# Mutating a minibinder against a phosphoglycerate mutase family protein

The target is a phosphoglycerate mutase family protein from Brevibacterium.

Target sequence: MPTLVLARHAHATHDPMPDFDRHLTEEGEAEAALAGRFLSQFALTHLVSSPAKRTTQTGQAVVDALNDAYRGRPDFKQVELQFEPALYDATVQTWLDTINAIPENVPGAYIVGHNPIVWETVERVGGVSLKKFKPSSVAVFQLPSWDVDSFPEPTVRYFGN

Starting binder: GPLSEEEERELLNEEKRAELRAASGLSDAQFEIFERRVEKTGVDWYEITPNSFKFIVEEVRSQ

Structure prediction before any mutation:
């Protein structure tokens, strides 16, 4: 059963700069590292990010933690962050299309983007209503396949502040 | 003098909310629904992008 992780980027600055270029705060960097360590318990080999600085930094911290945790395994292959430009200005369908495109043989995937749409997607995929989905939050699903039309009511695990 | 980080954030949110209200074409009652949805998701108004804005507007209109 493939593992799907849907993630919101960690805390970013509110400094006056282009939104695309807003970077993580020191707190956000720490949050991303913690999320990565939590996620290292899962076999994640397909990691996709919105191209914004803040999602890239969050995703890279996760990639770094995964590679660190996996390094001791005899079949270890380094994982890398991929970018999907459509995730920066997305709808829920954008996220569902991204999930549907995951290759059949992938055991686990991580997709990081932005509220409000990542939260809407978590609620759609999980068939749940959440009270919050703060920066650095992740939702973890155990799925029958990457076909979004086949989704049952998966187990959702929240991580974040 | 310069604004505090909190004061700058509030100003950005107020400006963006006004822009989105004007762009939405929603009635006052519909925009209150939109506001509650934004508040539920915990985003700042300036984080809402064009396609996400259109998505939420369409959802509010369909209710």
């Amino acid at each position: 059963m493939p593992t799907l992780v849907l993630a919101r980027h960690a805390h970013a600055t509110h400094d006056p700069m282009p939104d695309f270029d807003r970077h993580l705060t020191e707190e956000g960097e720490a949050e991303a590292a913690l999320a990565g360590r939590f996620l290292s318990q899962f076999a994640l080999t397909h990691l996709v990010s919105s191209p914004a600085k803040r999602t890239t930094q969050t995703g890279q911290a996760v990639v770094d933690a995964l590679n660190d945790a996996y390094r001791g395994r005899p079949d270890f292959k380094q994982v890398e962050l991929q970018f999907e430009p459509a995730l920066y200005d997305a709808t829920v369908q954008t996220w569902l299309d991204t999930i549907n495109a995951i290759p059949e043989n992938v055991p686990g995937a991580y997709i990081v983007g932005h509220n409000p749409i990542v939260w809407e997607t978590v609620e759609r995929v999980g068939g749940v209503s959440l009270k919050k989905f703060k920066p650095s939050s992740v939702a973890v699903f155990q799925l029958p396949s990457w076909d979004v039309d086949s989704f049952p009511e998966p187990t959702v695990r929240y991580f974040g502040n | 003098g310069p604004l505090s980080e909190e004061e700058e954030r509030e100003l950005l949110n107020e400006e963006k909310r006004a822009e989105l209200r004007a762009a939405s074409g929603l009635s006052d009652a519909q925009f209150e629904i939109f506001e509650r949805r934004v508040e539920k998701t915990g985003v700042d108004w300036y984080e809402i992008t064009p396609n996400s804005f259109k998505f939420i507007v369409e959802e509010v209109r369909s209710q």

All structures and binding outcomes here are computed predictions, and none comes from an experiment.

## 1. P50H

Problem: The starting binder is our template, a role held by the best design so far. Its P50, in helix 3, grazes target D89. What does P50H do?

Solution: The calculation disfavors it, so the template stays. The candidate has no reliable binding pose; perhaps proline's rigidity helps shape the start of this helix.

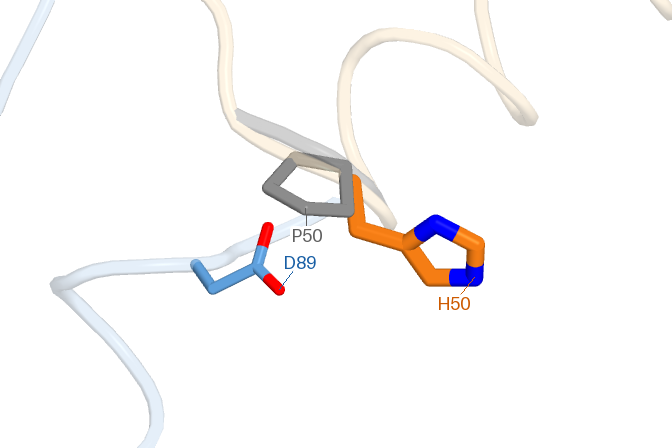
P50H near target D89, with the old side chain gray, the new one orange and the target blue. In every panel, a dashed line is a polar contact in that particular model; the text follows the consensus of the predictions, so the two can differ.

## 2. E47N

Problem: Binder loop residue E47 forms a salt bridge with target R22. How does E47N fare?

Solution: It is expected to hurt, and the binder's placement is uncertain. A neutral amide cannot form a salt bridge, which is the likely cost.

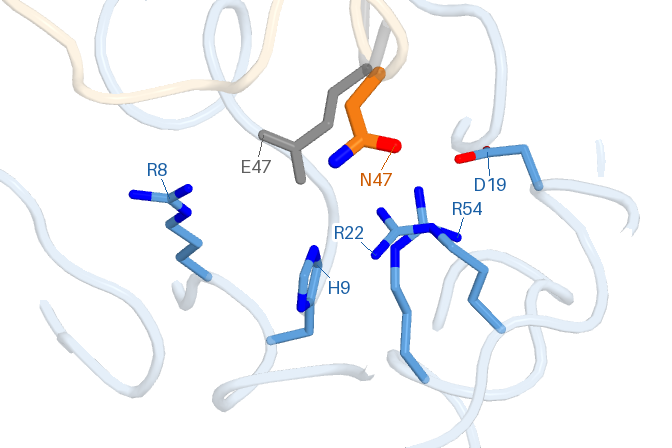
E47N overlaid on the template's pose, near target D19, R22 and R54.

## 3. P50R

Problem: Return to binder P50 and its faint contact with target D89. What about P50R?

Solution: This candidate is disfavored and yields no trustworthy complex. Arginine could pair with aspartate, so the result suggests that proline's backbone constraint matters more.

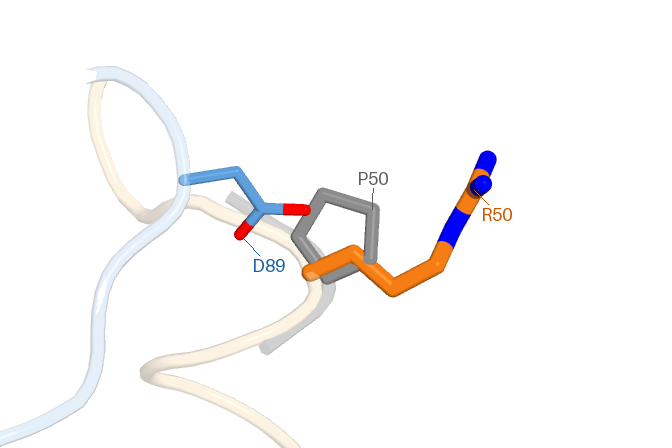
P50R superimposed on the template's pose beside target D89.

## 4. S52I

Problem: Binder S52, in helix 3, rests against target I117. What follows from S52I?

Solution: The mutation is expected to hurt. No dependable pose emerges, but a larger, branched side chain may crowd this spot.

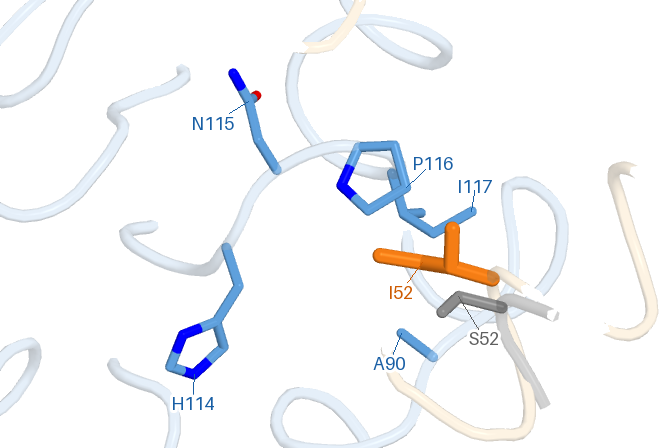
S52I laid over the template's pose, near target N115, P116 and I117.

## 5. Y46L

Problem: Y46, in the binder's loop, hydrogen-bonds to target H14. How does Y46L compare?

Solution: The calculation disfavors it and leaves the docking unresolved. Leucine's side chain cannot hydrogen-bond and has no aromatic ring; either loss could matter.

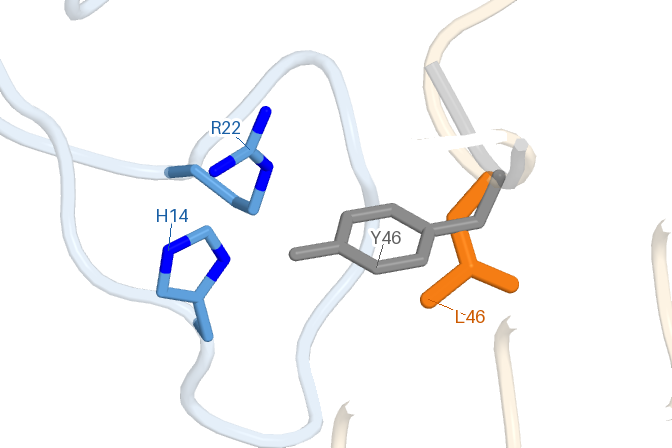
Y46L overlaid on the template's pose by target H14 and R22.

## 6. F55T

Problem: From helix 3, binder F55 lies against target T91, V92 and I117. What do you expect of F55T?

Solution: It is disfavored, with no convincing placement. Threonine is probably too small to cover this largely nonpolar patch.

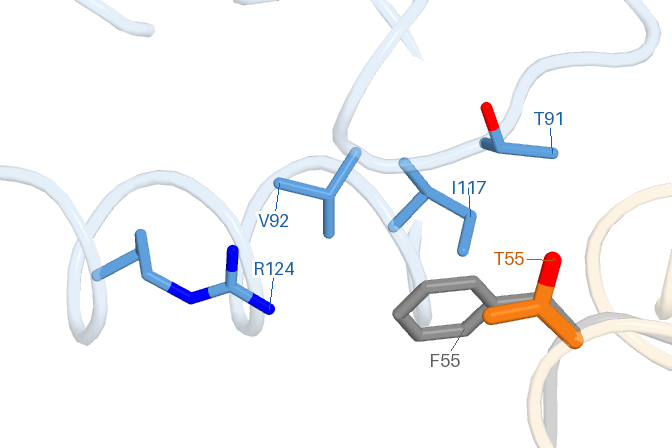
F55T superimposed on the template's pose, with target T91, V92 and I117.

## 7. T49H

Problem: Binder loop residue T49 sits against target D89 and hydrogen-bonds to it. Where does T49H lead?

Solution: It is expected to hurt, and the bound arrangement is unclear. Histidine can donate a hydrogen bond, but probably not with the geometry of threonine's short hydroxyl.

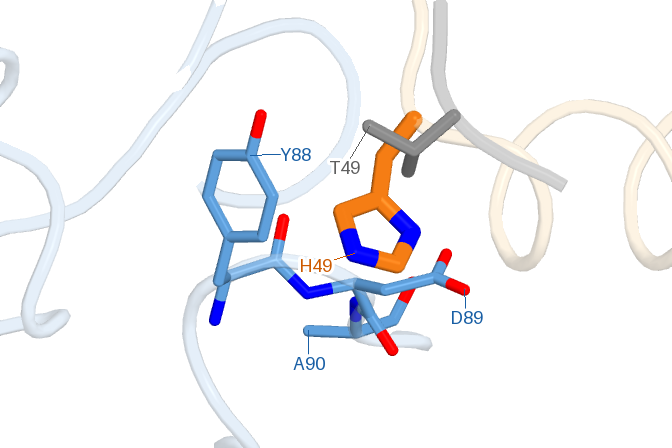
T49H laid over the template's pose beside target Y88, D89 and A90.

## 8. G42D

Problem: G42, in the loop after the binder's helix 2, only brushes target R8. What happens with G42D?

Solution: The calculation strongly favors it, and it becomes the template. The backbone of D42 hydrogen-bonds to target R8. Aspartate may steady the flexible loop and complement arginine's charge, although no salt bridge appears.

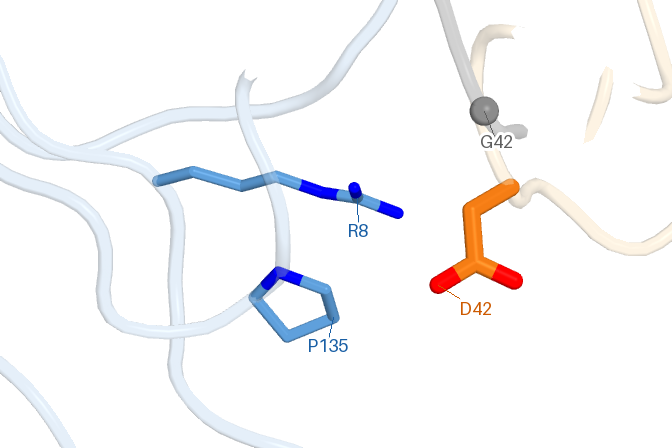
G42D with target R8 and P135.

## 9. E47D

Problem: Binder E47 still pairs with target R22 and now lies near the similarly charged target D19. What does E47D do?

Solution: It is strongly disfavored and cannot be placed reliably. Since the charge is unchanged, glutamate's longer reach seems to matter too.

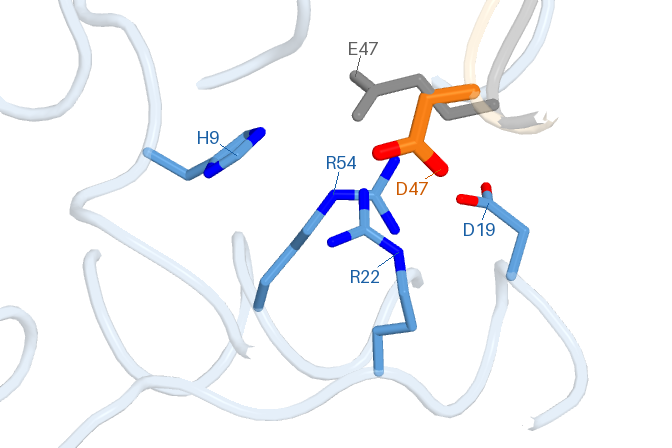
E47D overlaid on the template's pose among target D19, R22 and R54.

## 10. F55L

Problem: In this template, binder F55 contacts target P116, I117 and E120. How does F55L fare?

Solution: It is expected to hurt greatly, and no credible pose results. Leucine is hydrophobic too, so the patch probably needs the ring's size or flat shape, which threonine also lacks.

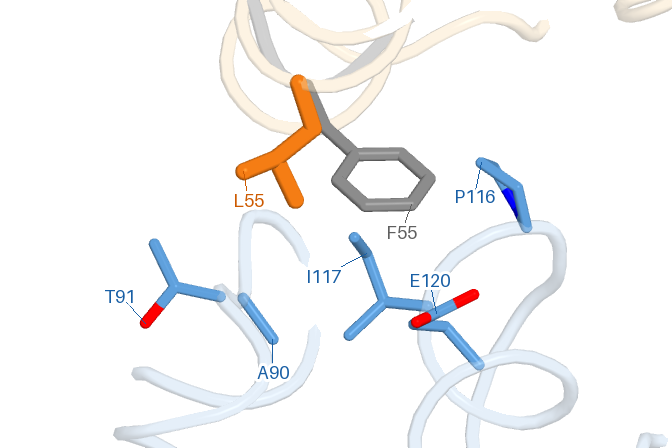
F55L superimposed on the template's pose, near target P116, I117 and E120.

## 11. T41E

Problem: Binder T41 ends helix 2, touching target P116 and W119 while its backbone hydrogen-bonds to target N115. What about T41E?

Solution: This mutation is favored and joins G42D in the template. E41 keeps those contacts, adding a side-chain hydrogen bond to target N115 and a backbone one to target R8. These extra polar links plausibly explain the gain.

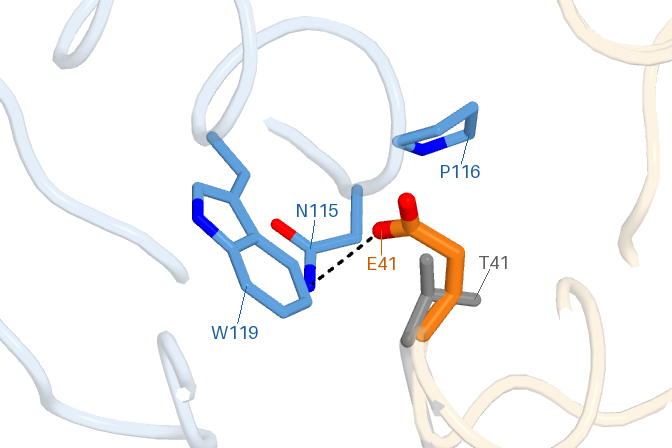
T41E beside target N115, P116 and W119.

## 12. N51A

Problem: Binder N51, in helix 3, touches target D89 and T91. Its backbone hydrogen-bonds to D89, and its side chain to that residue's backbone. What follows from N51A?

Solution: The calculation strongly disfavors it, leaving the pose in doubt. Alanine lacks the amide that probably anchors this helix to the target's main chain.

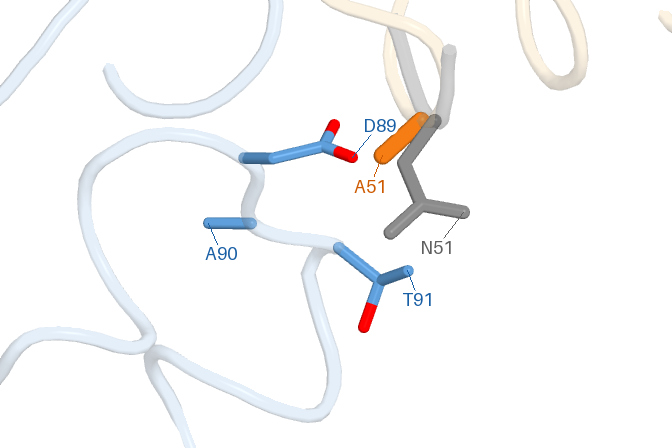
N51A laid over the template's pose, with target D89, A90 and T91.

## 13. I56V

Problem: Further along helix 3, binder I56 leans on target P116. How does I56V compare?

Solution: It is expected to hurt. V56, one carbon smaller, scarcely reaches the target proline, which suggests a loss of useful nonpolar packing.

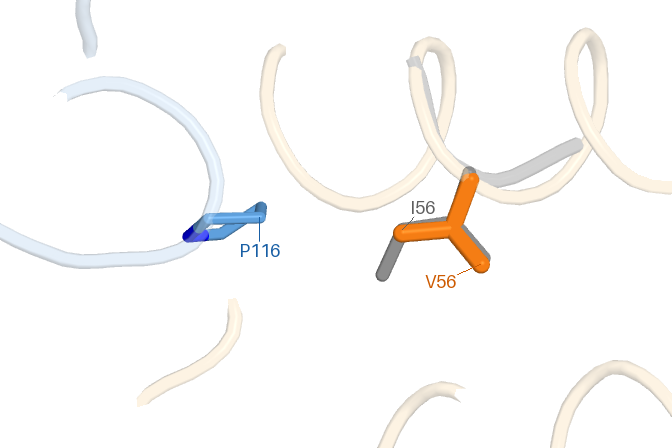
I56V next to target P116.

## 14. N51Y

Problem: Consider binder N51 again, hydrogen-bonded to target D89 and touching target T91. What does N51Y do?

Solution: It is strongly disfavored, with no settled binding mode. As both smaller and larger replacements fare badly, asparagine's particular hydrogen-bonding geometry likely matters.

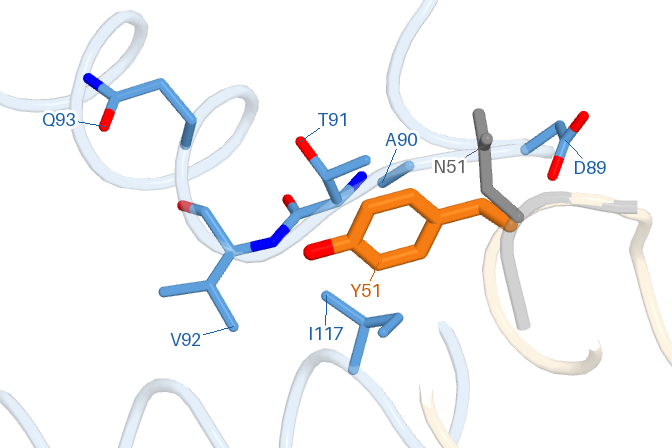
N51Y overlaid on the template's pose, near target D89, T91 and I117.

## 15. D44I

Problem: Binder loop residue D44 lies against target H14 and hydrogen-bonds to it. What do you expect of D44I?

Solution: The calculation disfavors it heavily and finds no dependable complex. Isoleucine's side chain cannot accept a hydrogen bond, which may loosen the loop's attachment.

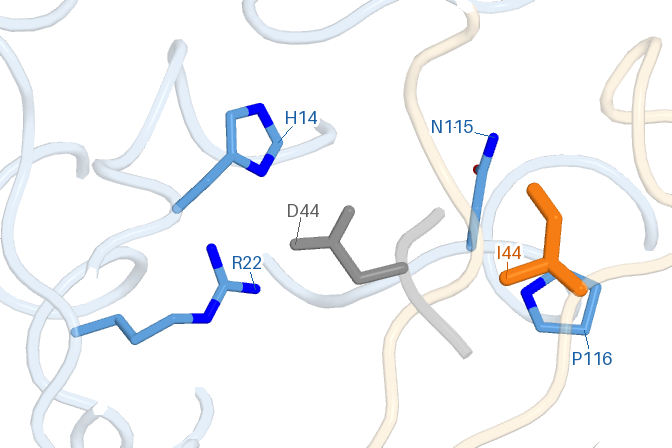
D44I superimposed on the template's pose by target H14, R22 and N115.

## 16. K40A

Problem: Binder K40, in helix 2, rests on target W119. Where does K40A lead?

Solution: The prediction is essentially unchanged, and the template keeps K40. A40 hardly meets the tryptophan, so this contact apparently contributes little.

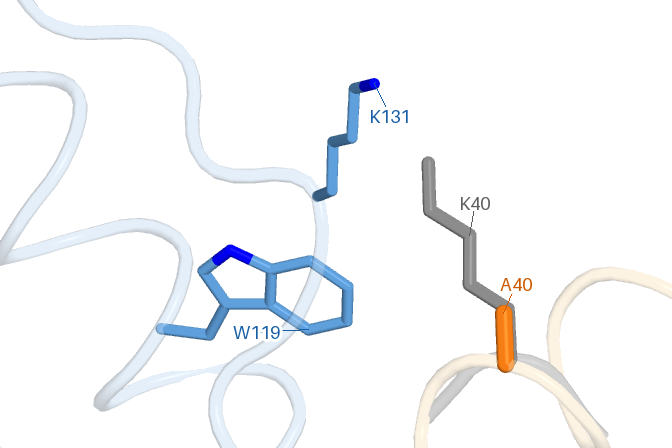
K40A with target W119 and K131.

## 17. R9S

Problem: In helix 1, binder R9 lies against target H14. How does R9S fare?

Solution: It is expected to hurt greatly, and the binder's position becomes uncertain. Serine is probably too short to cover the histidine.

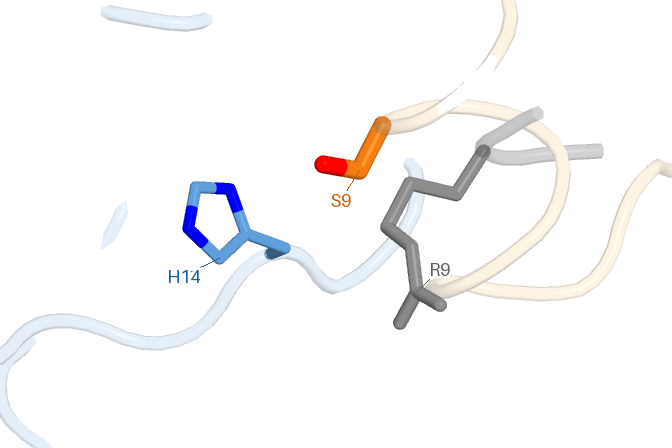
R9S beside target H14.

## 18. R9F

Problem: Take the same binder R9, in contact with target H14. What happens with R9F?

Solution: It is expected to help and is carried forward. F9 packs against target H14 and R22, suggesting that this position needs contact surface more than positive charge.

Neighbors adjust as well, which may contribute. Binder Y46 moves its hydrogen bond from the backbone of target H14 to that of M17, and its packing from target R22 to D19. Binder D44 stops packing against target H14 but still hydrogen-bonds to it.

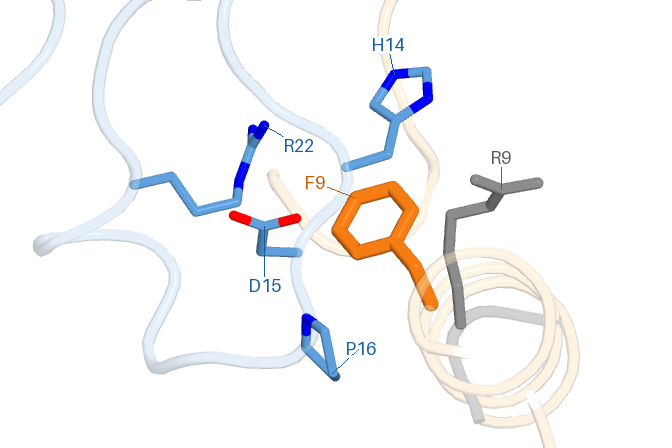
R9F among target H14, D15, P16 and R22.

## 19. E47F

Problem: Binder E47 now forms salt bridges with target R22 and R54. What does E47F do?

Solution: The calculation strongly disfavors it and offers no reliable pose. Phenylalanine cannot supply either salt bridge, which likely accounts for the loss.

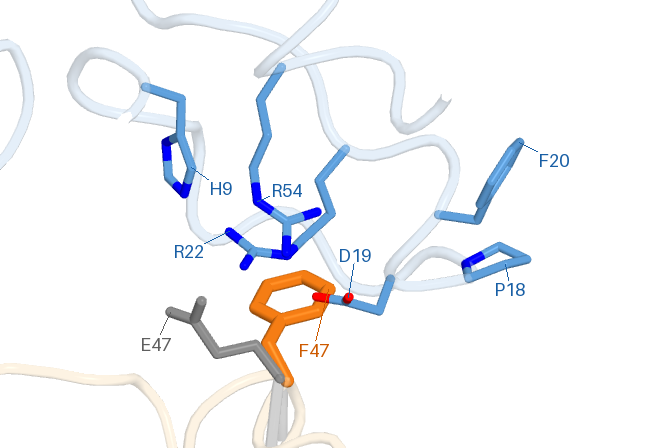
E47F laid over the template's pose, near target D19, R22 and R54.

## What this target wants from a binder

The best design is candidate 18, carrying R9F, T41E and G42D. The calculation strongly favors it over the start and models its interface with confidence.

Final binder: GPLSEEEEFELLNEEKRAELRAASGLSDAQFEIFERRVEKEDVDWYEITPNSFKFIVEEVRSQ

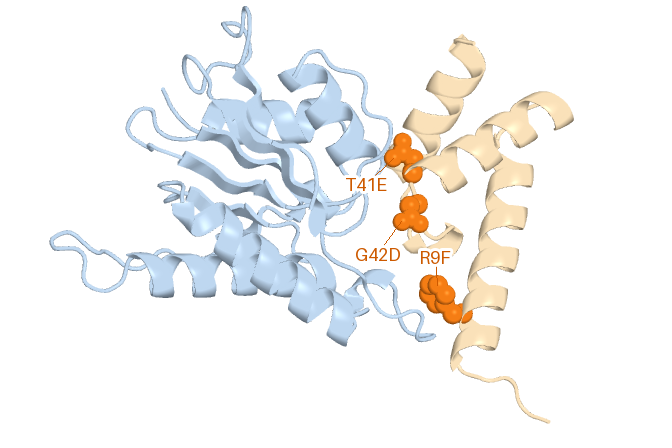
The final complex, with the target pale blue, the binder pale orange and the side chains changed by R9F, T41E and G42D as orange spheres.

The predictions favor an acidic stretch running from the end of the binder's helix 2 into the following loop. E41 and D42 hydrogen-bond through their backbones to target R8, and E41 also engages target N115. Binder D44 meets target H14 and R22, while E47 bridges target R22 and R54, apparently needing both its charge and its length.

Around target D89, they favor compact hydrogen-bonding side chains at binder T49 and N51, with proline between them and a small residue at 52. Tyrosine is preferred to leucine at binder position 46. For packing, they favor aromatic rings at binder position 9, against target H14 and R22, and at 55, against target P116 and I117, with binder I56 alongside. Position 40 tolerates alanine.

The predictions argue against removing the loop's negative charges or hydrogen bonds, adding bulk at binder positions 49 to 52, and shrinking the packing residues at 9, 55 and 56. Even mutations as conservative as E47D, F55L and I56V are expected to hurt.